# Antibody substitutions against a Zobellviridae coil containing protein

The target was Coil containing protein, from unclassified Zobellviridae.

Target sequence: MSWLDGSEKVIRGESYRQVELKVNQFHLDKEKIGEEWEEDEAGIQCSGGRVLTKRFHIVLRRTKKSS

Starting Fv, with heavy (HC) and light (LC) chains each numbered sequentially: VH: QVQLVQSGAEVKKPGSSVKVSCKASGGTFIVYIISWVRQAPGQGLEWMGWIITGRGRTNYAQKFQGRVIITADESSNTAYMELNSLKSEDTAVYYCAKIIGYYYYDDDDDDDPYSIIWGQGTMVTVSS VL: DIVLTQTPLSLPVSLGDQASISCRSSQSLLDSYGGNDLHWYLQKPGQSPKLLIYKVSNRASGVPDRFSGSGSGTDFTLKISRVEAEDLGVYFCSQEDDKMETTFGAGTKLELK

The predicted pose of the binder on its target:
Amino acid sequence: MSWLDGSEKVIRGESYRQVELKVNQFHLDKEKIGEEWEEDEAGIQCSGGRVLTKRFHIVLRRTKKSS
Amino acid sequence: QVQLVQSGAEVKKPGSSVKVSCKASGGTFIVYIISWVRQAPGQGLEWMGWIITGRGRTNYAQKFQGRVIITADESSNTAYMELNSLKSEDTAVYYCAKIIGYYYYDDDDDDDPYSIIWGQGTMVTVSS
Amino acid sequence: DIVLTQTPLSLPVSLGDQASISCRSSQSLLDSYGGNDLHWYLQKPGQSPKLLIYKVSNRASGVPDRFSGSGSGTDFTLKISRVEAEDLGVYFCSQEDDKMETTFGAGTKLELK
């Protein structure tokens, strides 16, 4: 199990491109404070239905807390 | 204003390699996408691959997989495209393009805007 | 695997004419909620491509309102209501899939009769 302390982030966006950019920035920011986060094995997923906003998401879980 | 400035024209022999640079100037975004596209004389545009800066994630077109290497140097705001084992059909103008669409992961985004800025192009001629 | 077919490949016009350029995709760009985006570019002689229309119908910054885009699924159209000399050049459609892989149409040359 790579989930160490239950900290979880869901990153959402309107496109695959939006989520990829957000995830990349998230990792950079967390690395600066000594944290490591792991993307869920499902990767970026698309939600169904036109009534949903933020049609794409990915789940990340922290695997190393800031030191 | 963001501008992309590419390295100068090159003449290469078959079997050699070329490395084209693309320096981004201006702008305040930390993470962005650099895409590489080429255009053979009198022909259309052909996508080669992209890099997401910061962590250096790449994706290459299948046609170029194994011959192209795209990298970025954060300290100089410069991306590079290296094409190996050159052939005469690799003669083309090579463009870098920056997709402007930085999004912060805690913002409540309300749309998905798209903008792209192209470099001036680099002519690479492969001849015996 | 997506192929974009542009018609016509050459479009001779007089200044002031209305022009219409077609881009047809080999597969529907609506078959998922993914990131398949359809864009239009103009490349003037000796210049880099420039974005005109993004995501089918949105004009890029600084693009005059005589340019409009429409379509869905497999059929997309770029229209110019009144052609001006600065509009001459080659027009490309492009699509971007959910891995940001790009395909371009072969281009349509807009030129004077």
């Amino acid at each position: 199990m790579s989930w160490l302390d239950g900290s979880e982030k869901v990153i959402r966006g309107e496109s695959y491109r939006q989520v990829e950019l957000k995830v990349n920035q998230f990792h950079l920011d967390k690395e600066k404070i000594g944290e490591e986060w792991e993307e869920d094995e499902a990767g970026i997923q698309c939600s169904g239905g036109r009534v949903l906003t933020k049609r794409f998401h990915i789940v990340l879980r922290r695997t190393k807390k800031s030191s | 204003q963001v501008q992309l400035v590419q390295s100068g024209a090159e003449v290469k022999k078959p079997g050699s390699s070329v490395k084209v640079s693309c320096k981004a100037s201006g702008g305040t975004f930390i993470v962005y996408i650099i895409s590489w596209v080429r255009q053979a004389p009198g022909q259309g545009l052909e996508w080669m691959g992209w890099i997401i800066t910061g962590r250096g994630r790449t994706n290459y077109a299948q046609k170029f997989q194994g011959r192209v290497i795209i990298t970025a140097d954060e300290s100089s705001n410069t991306a590079y495209m290296e094409l190996n084992s050159l052939k005469s059909e690799d003669t083309a103008v090579y463009y870098c393009a920056k997709i402007i669409g930085y999004y912060y992961y805690d913002d409540d985004d309300d749309d998905d805007p798209y903008s792209i800025i192209w470099g001036q192009g680099t002519m690479v001629t492969v001849s015996s | 695997d997506i192929v974009l077919t542009q018609t016509p490949l050459s479009l001779p016009v007089s200044l002031g004419d209305q022009a219409s350029i077609s881009c047809r995709s080999s597969q529907s760009l609506l078959d998922s909620y993914g990131g398949n985006d359809l864009h239009w570019y103009l490349q003037k002689p000796g210049q880099s491509p420039k974005l005109l229309i993004y995501k089918v119908s949105n004009r890029a910054s600084g693009v005059p309102d005589r340019f409009s885009g429409s379509g869905s699924g497999t059929d997309f159209t770029l229209k110019i209501s009144r052609v001006e000399a600065e509009d001459l050049g080659v027009y490309f459609c492009s699509q971007e899939d959910d891995k940001m892989e790009t395909t371009f149409g072969a281009g349509t040359k807009l030129e004077l009769k």

All structures and binding changes here were computed, not measured.

## Around target Leu21 and Asn24

The first mutant changed HC Ile99 to Thr, Tyr103 to Asn and Ser115 to Pro. The tyrosine had rested against target Gln18, Leu21 and Lys22; the others contributed little contact. Binding was predicted to weaken greatly. No reliable pose emerged, though lost aromatic packing was a plausible cause.

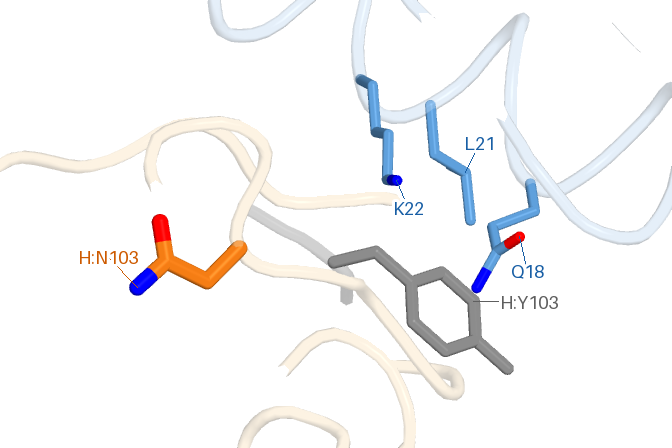
HC Tyr103 (old, gray) to Asn (new, orange), with target Gln18, Leu21 and Lys22 (blue). Here and below, any dashes link polar atoms that lie close in one sampled model; the text follows the consensus of the predictions, so the two can differ.

HC Arg55 to Tyr came with HC Asp109 to Glu. The arginine had contacted target Asn24, His27 and Leu28 and paired with Glu31, while the aspartate grazed Lys54. Predicted binding weakened sharply, leaving the pose uncertain. Losing a positive charge near target acids may have hurt.

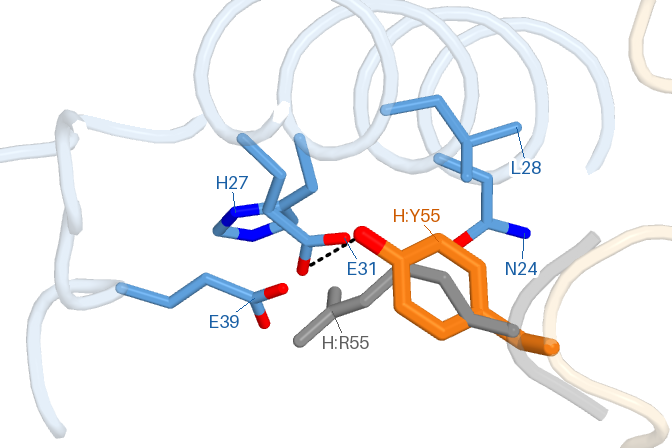
HC Arg55 to Tyr, with target His27 and Glu31.

HC Ile33 to Tyr and Arg57 to Gly replaced, respectively, packing against target Arg17 and Leu21 and salt bridges to Glu20 and Glu39. The pair was predicted to weaken binding. New contacts were unclear, but glycine could not have kept those bridges.

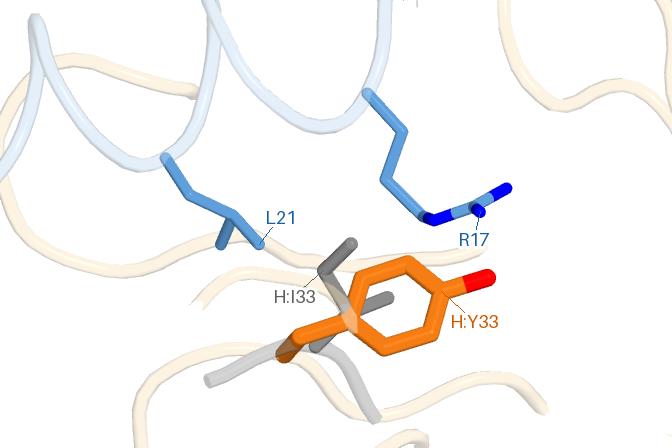
HC Ile33 to Tyr on the earlier pose, with target Arg17 and Leu21.

Next came HC Gly101 to Pro, Asp110 to Tyr and Asp111 to Tyr. The first two had brushed target Leu21 and Lys54, and the third's backbone had hydrogen-bonded to Gln18. Modelled binding was much weaker, without a dependable pose. Proline and two bulky rings perhaps reshaped the loop.

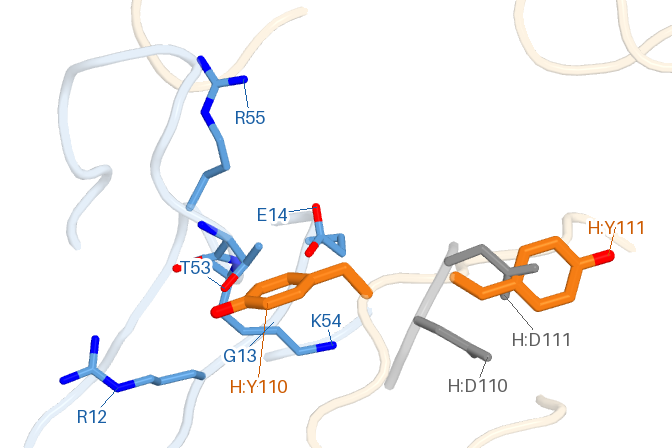
HC Asp110 and Asp111 to Tyr on the earlier pose, with target Glu14 and Lys54.

HC Arg55 to Lys, HC Gly101 to Tyr and LC Tyr33 to Phe altered residues touching target His27, Leu21 (faintly) and Cys46, respectively. This was predicted to weaken binding greatly, and the pose was unresolved. Lysine kept the charge, so arginine's hydrogen-bonding geometry may have mattered, or either accompanying substitution.

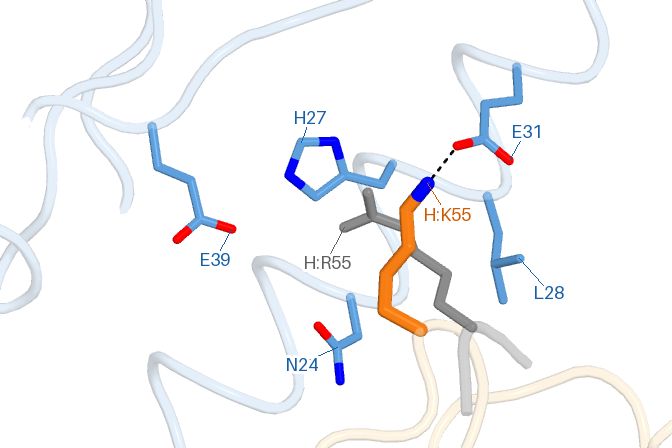
HC Arg55 to Lys, with target His27 and Glu31.

Another mutant combined HC Ile33 to Val, Gly54 to Asp and Asp107 to Thr. Only the isoleucine had made substantial contact, with target Arg17 and Leu21. Computed binding weakened steeply. With no trustworthy pose, reduced packing was only one possible explanation.

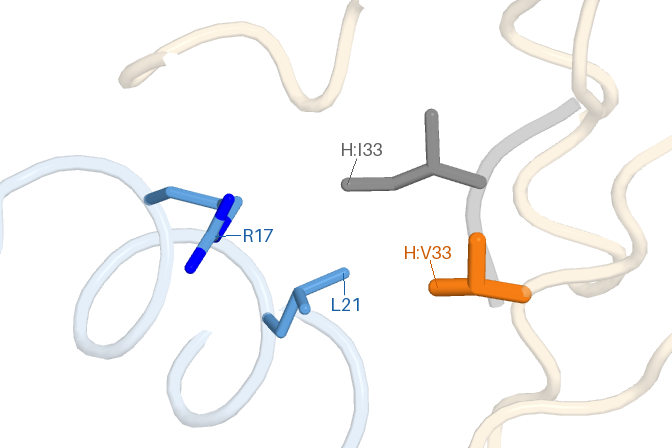
HC Ile33 to Val, with target Arg17 and Leu21.

HC Ile52 to Ser was paired with LC Asp31 to Trp. The isoleucine had leaned on target Asn24; the aspartate had no stable partner. Together they were predicted to strengthen binding greatly, and became the baseline. The serine hydrogen-bonded to target Glu20 and Asn24, the tryptophan met target Val51, and HC Trp50 gained packing against target Tyr16. A small hydroxyl probably suited this polar helix face better than a branched hydrocarbon, although neither substitution was tested alone.

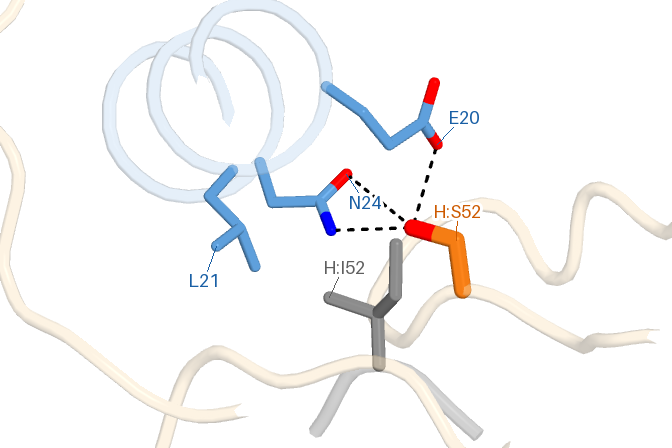
HC Ile52 to Ser, with target Glu20, Leu21 and Asn24.

## HC CDR3 and target Arg17

HC Ile33 to Lys, HC Asp112 to Leu and LC Ser32 to Tyr followed. The isoleucine had touched target Glu20 and Leu21, the aspartate had bonded to Ser15 and Arg17, and the serine had grazed Val51. Predicted binding became far weaker, with no reliable pose. Leucine's inability to make those polar bonds possibly contributed.

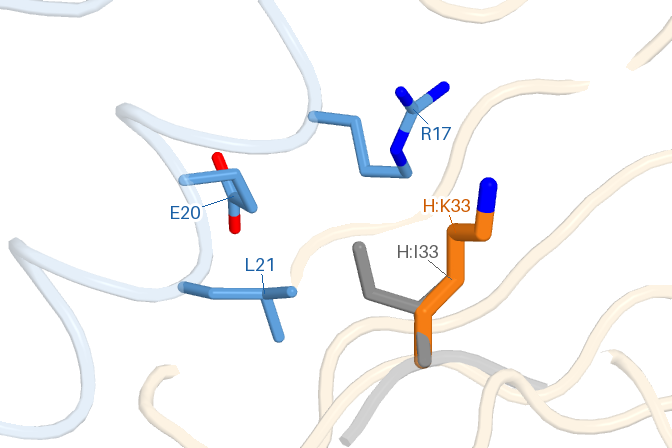
HC Ile33 to Lys on the earlier pose, with target Arg17, Glu20 and Leu21.

HC Tyr103 to Glu and Asp107 to Tyr changed the ring lying across target Gln18, Leu21 and Lys22 and a residue whose backbone bonded to Lys22. The combination was predicted to weaken binding. The glutamate made no lasting contact. The new tyrosine reached target Gln25, Phe26 and Asp29, but HC Tyr105 lost target Ile11 and Phe26, suggesting that the rings competed.

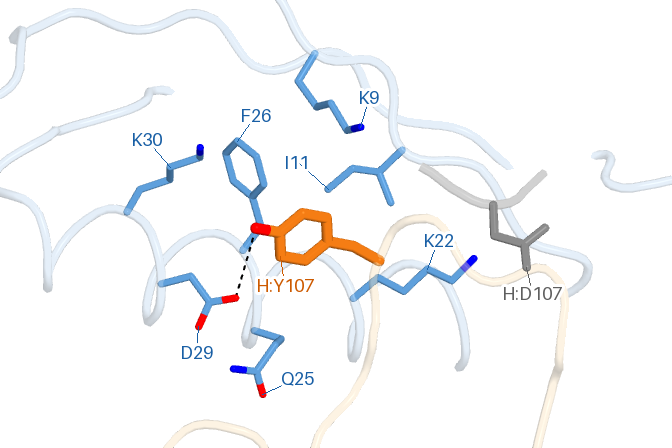
HC Asp107 to Tyr on the new pose, with target Gln25, Phe26 and Asp29.

HC Tyr103 to Gln, Tyr105 to Met and Asp107 to Gln revisited those positions and replaced a second ring, which had spanned target Ile11, Lys22, Gln25, Phe26 and Asp29. Modelled binding weakened. HC Gln103 disengaged, HC Gln107 kept the backbone bond, and methionine touched only target Leu21 and Lys22. Flexible chains apparently replaced broad rings poorly.

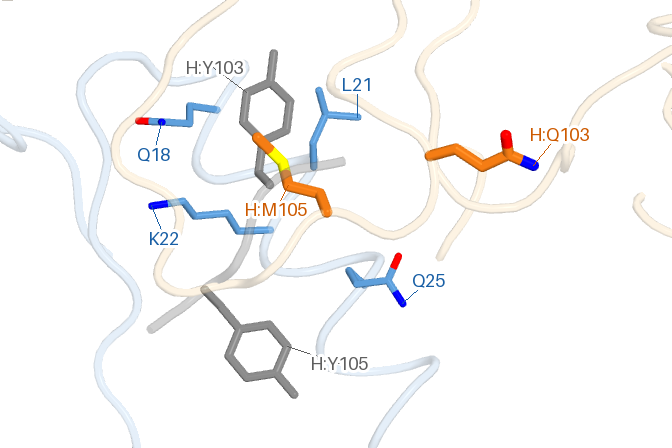
HC Tyr105 to Met and Tyr103 to Gln on the new pose, with target Leu21 and Lys22.

HC Asp112 to Tyr and LC Glu96 to Trp exchanged two acids salt-bridged to target Arg17 for aromatics. Much weaker binding was predicted. Tryptophan lay against that arginine while tyrosine found no steady partner, so packing seemingly could not replace charge pairing.

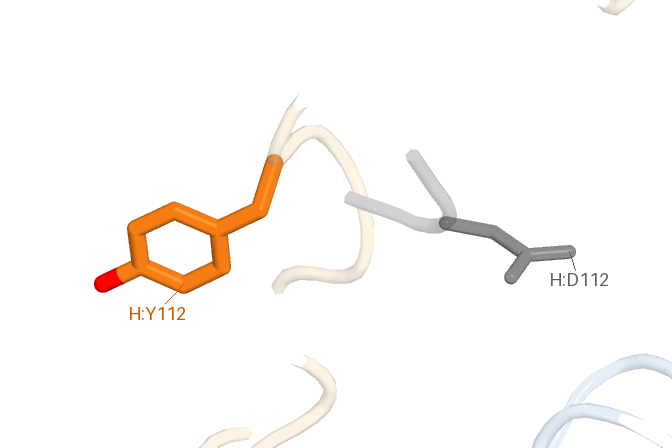
HC Asp112 to Tyr on the new pose, with no target residue close enough to draw.

HC Arg57 to Lys and Asp112 to Leu involved the salt bridges to target Glu20 and Glu39 and to Arg17, respectively. They were predicted to weaken binding severely. The pose was uncertain, but removing a counter-charge to target Arg17 was again a suspect.

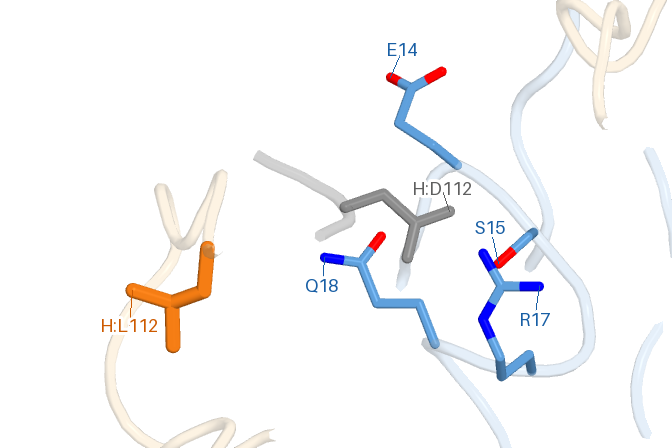
HC Asp112 to Leu on the earlier pose, with target Ser15 and Arg17.

HC Asp112 to Thr, HC Tyr114 to Phe and LC Lys99 to Arg changed two partners of target Arg17 and one of Tyr16. Computed binding weakened. Phenylalanine and arginine preserved the packing, and the latter added a bond to the target Ile44 backbone. Threonine held none of the aspartate's contacts, which was the likeliest cost.

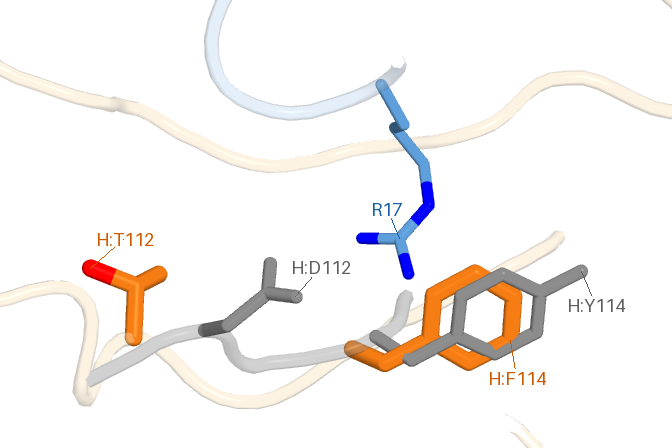
HC Asp112 to Thr and Tyr114 to Phe on the new pose, with target Arg17.

## The HC CDR3 base and neighbouring loops

HC Ile30 to Ser, HC Ile99 to Phe and LC Glu101 to Arg came together. The isoleucines had touched target Leu28 and Arg17, respectively; the glutamate had no steady contact. This mutant was predicted to strengthen binding and became the baseline. Phenylalanine stayed against target Arg17, serine made only glancing contact, and the new arginine remained unengaged. The HC Asp110 backbone also gained a bond to target Lys54. A cation–π interaction with the ring might have helped, but its share was not isolated.

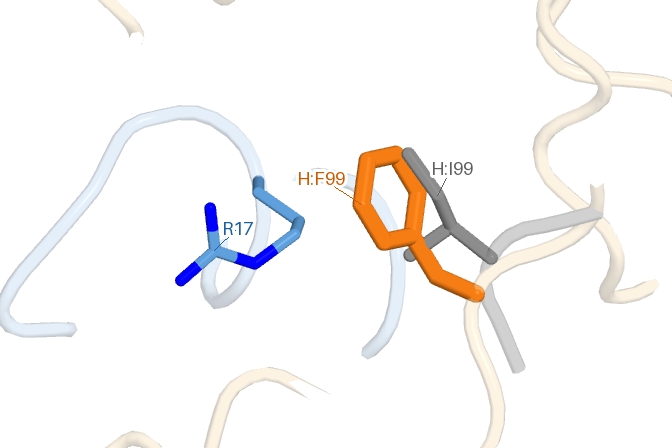
HC Ile99 to Phe, with target Arg17.

HC Ile100 to Gly, HC Ser115 to Asp and LC Gly34 to Ser all replaced residues without stable target contacts. Predicted binding strengthened, and all three were carried forward. Glycine merely brushed target Leu21, while the HC Val31 backbone gained a bond to target Asn24. The substituted residues' own contacts did not explain the gain.

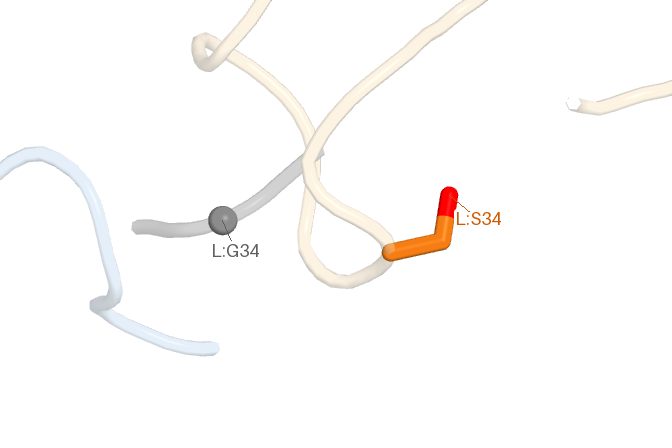
LC Gly34 to Ser on the new pose, with no target residue close enough to draw.

HC Gly100 to Met, HC Asp112 to Glu and LC Asp98 to Ser altered residues beside target Leu21, Arg17 and Phe56, respectively. Binding was expected to weaken. Glutamate kept the bonds to target Ser15 and Arg17 but lost packing against Glu14 and Gln18, and LC Asp37 lost its bridge to target Arg17. The longer acid may have disturbed this cluster, as could the other substitutions.

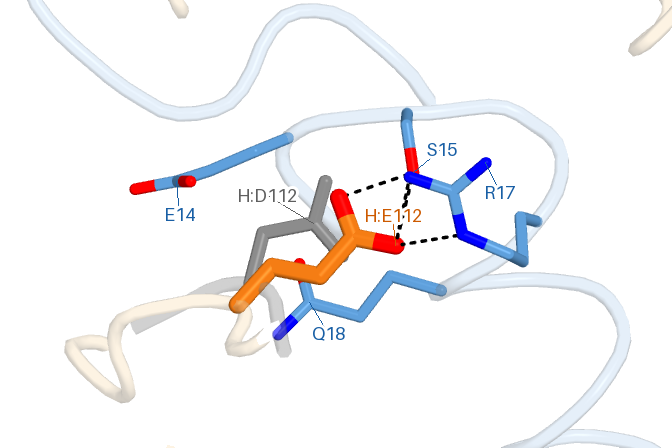
HC Asp112 to Glu, with target Glu14, Ser15, Arg17 and Gln18.

HC Tyr103 to Asp, LC Asp37 to Asn and LC Asp98 to Met changed the ring over target Leu21, a salt bridge to Arg17 and a contact with Phe56. The set was predicted to weaken binding. Methionine retained its contact, but the other two barely reached the target, probably sacrificing both packing and charge pairing.

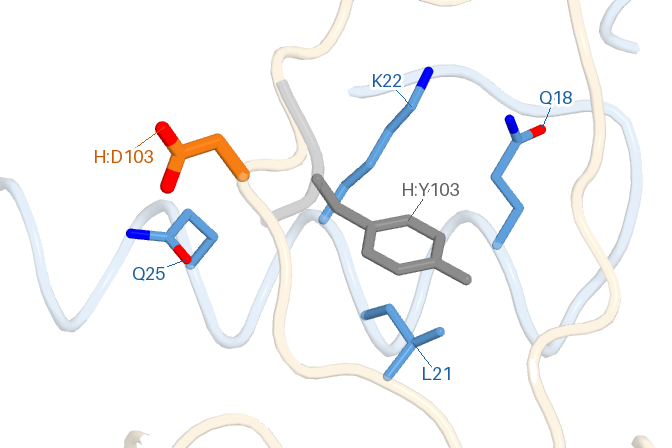
HC Tyr103 to Asp, with target Gln18, Leu21, Lys22 and Gln25.

HC Tyr103 to Asn and Pro113 to Gly replaced that same ring and a proline skimming target Arg17 and Gln18. Modelled binding weakened greatly. The glycine backbone bonded to target Arg17, but asparagine only grazed Gln25. Lost packing and a looser loop were both plausible causes.

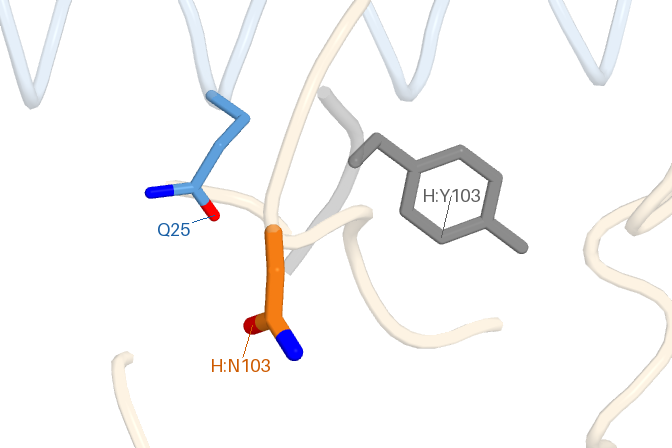
HC Tyr103 to Asn on the new pose, with target Gln25.

## The whole interface

The best design carried HC Ile30 to Ser, Ile52 to Ser, Ile99 to Phe, Ile100 to Gly and Ser115 to Asp, plus LC Asp31 to Trp, Gly34 to Ser and Glu101 to Arg. It was predicted to bind far more strongly than the start, with a confidently modelled interface.

Its sequence: VH: QVQLVQSGAEVKKPGSSVKVSCKASGGTFSVYIISWVRQAPGQGLEWMGWISTGRGRTNYAQKFQGRVIITADESSNTAYMELNSLKSEDTAVYYCAKFGGYYYYDDDDDDDPYDIIWGQGTMVTVSS VL: DIVLTQTPLSLPVSLGDQASISCRSSQSLLWSYSGNDLHWYLQKPGQSPKLLIYKVSNRASGVPDRFSGSGSGTDFTLKISRVEAEDLGVYFCSQEDDKMRTTFGAGTKLELK

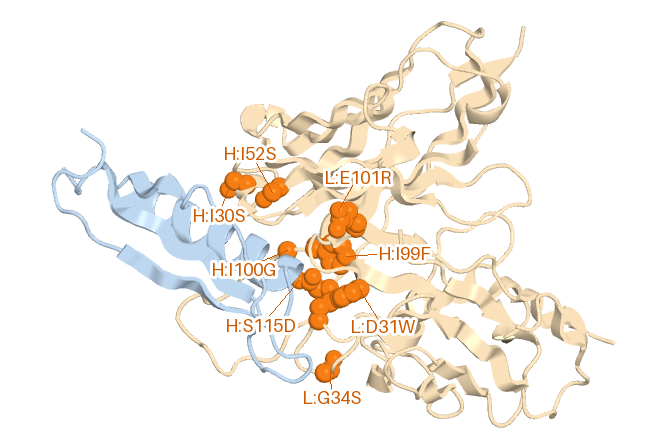
The final complex, with the target pale blue, the binder pale orange and substituted side chains as orange spheres.

The predictions favored surrounding target Arg17 with acids (HC Asp112, LC Asp37 and LC Glu96) and aromatics (HC Phe99 and Tyr114). Along the target helix, they favored broad rings at HC 103 and 105, a small hydroxyl at HC 52 for target Glu20 and Asn24, isoleucine at HC 33 against target Leu21, and arginines at HC 55 and 57 facing target glutamates.

They argued against swapping HC Tyr103 for smaller polar residues, or replacing HC Asp112 or either arginine, even with the same charge. Because every mutant combined substitutions, these single-position preferences remained inferences, best supported at HC 103 and 112.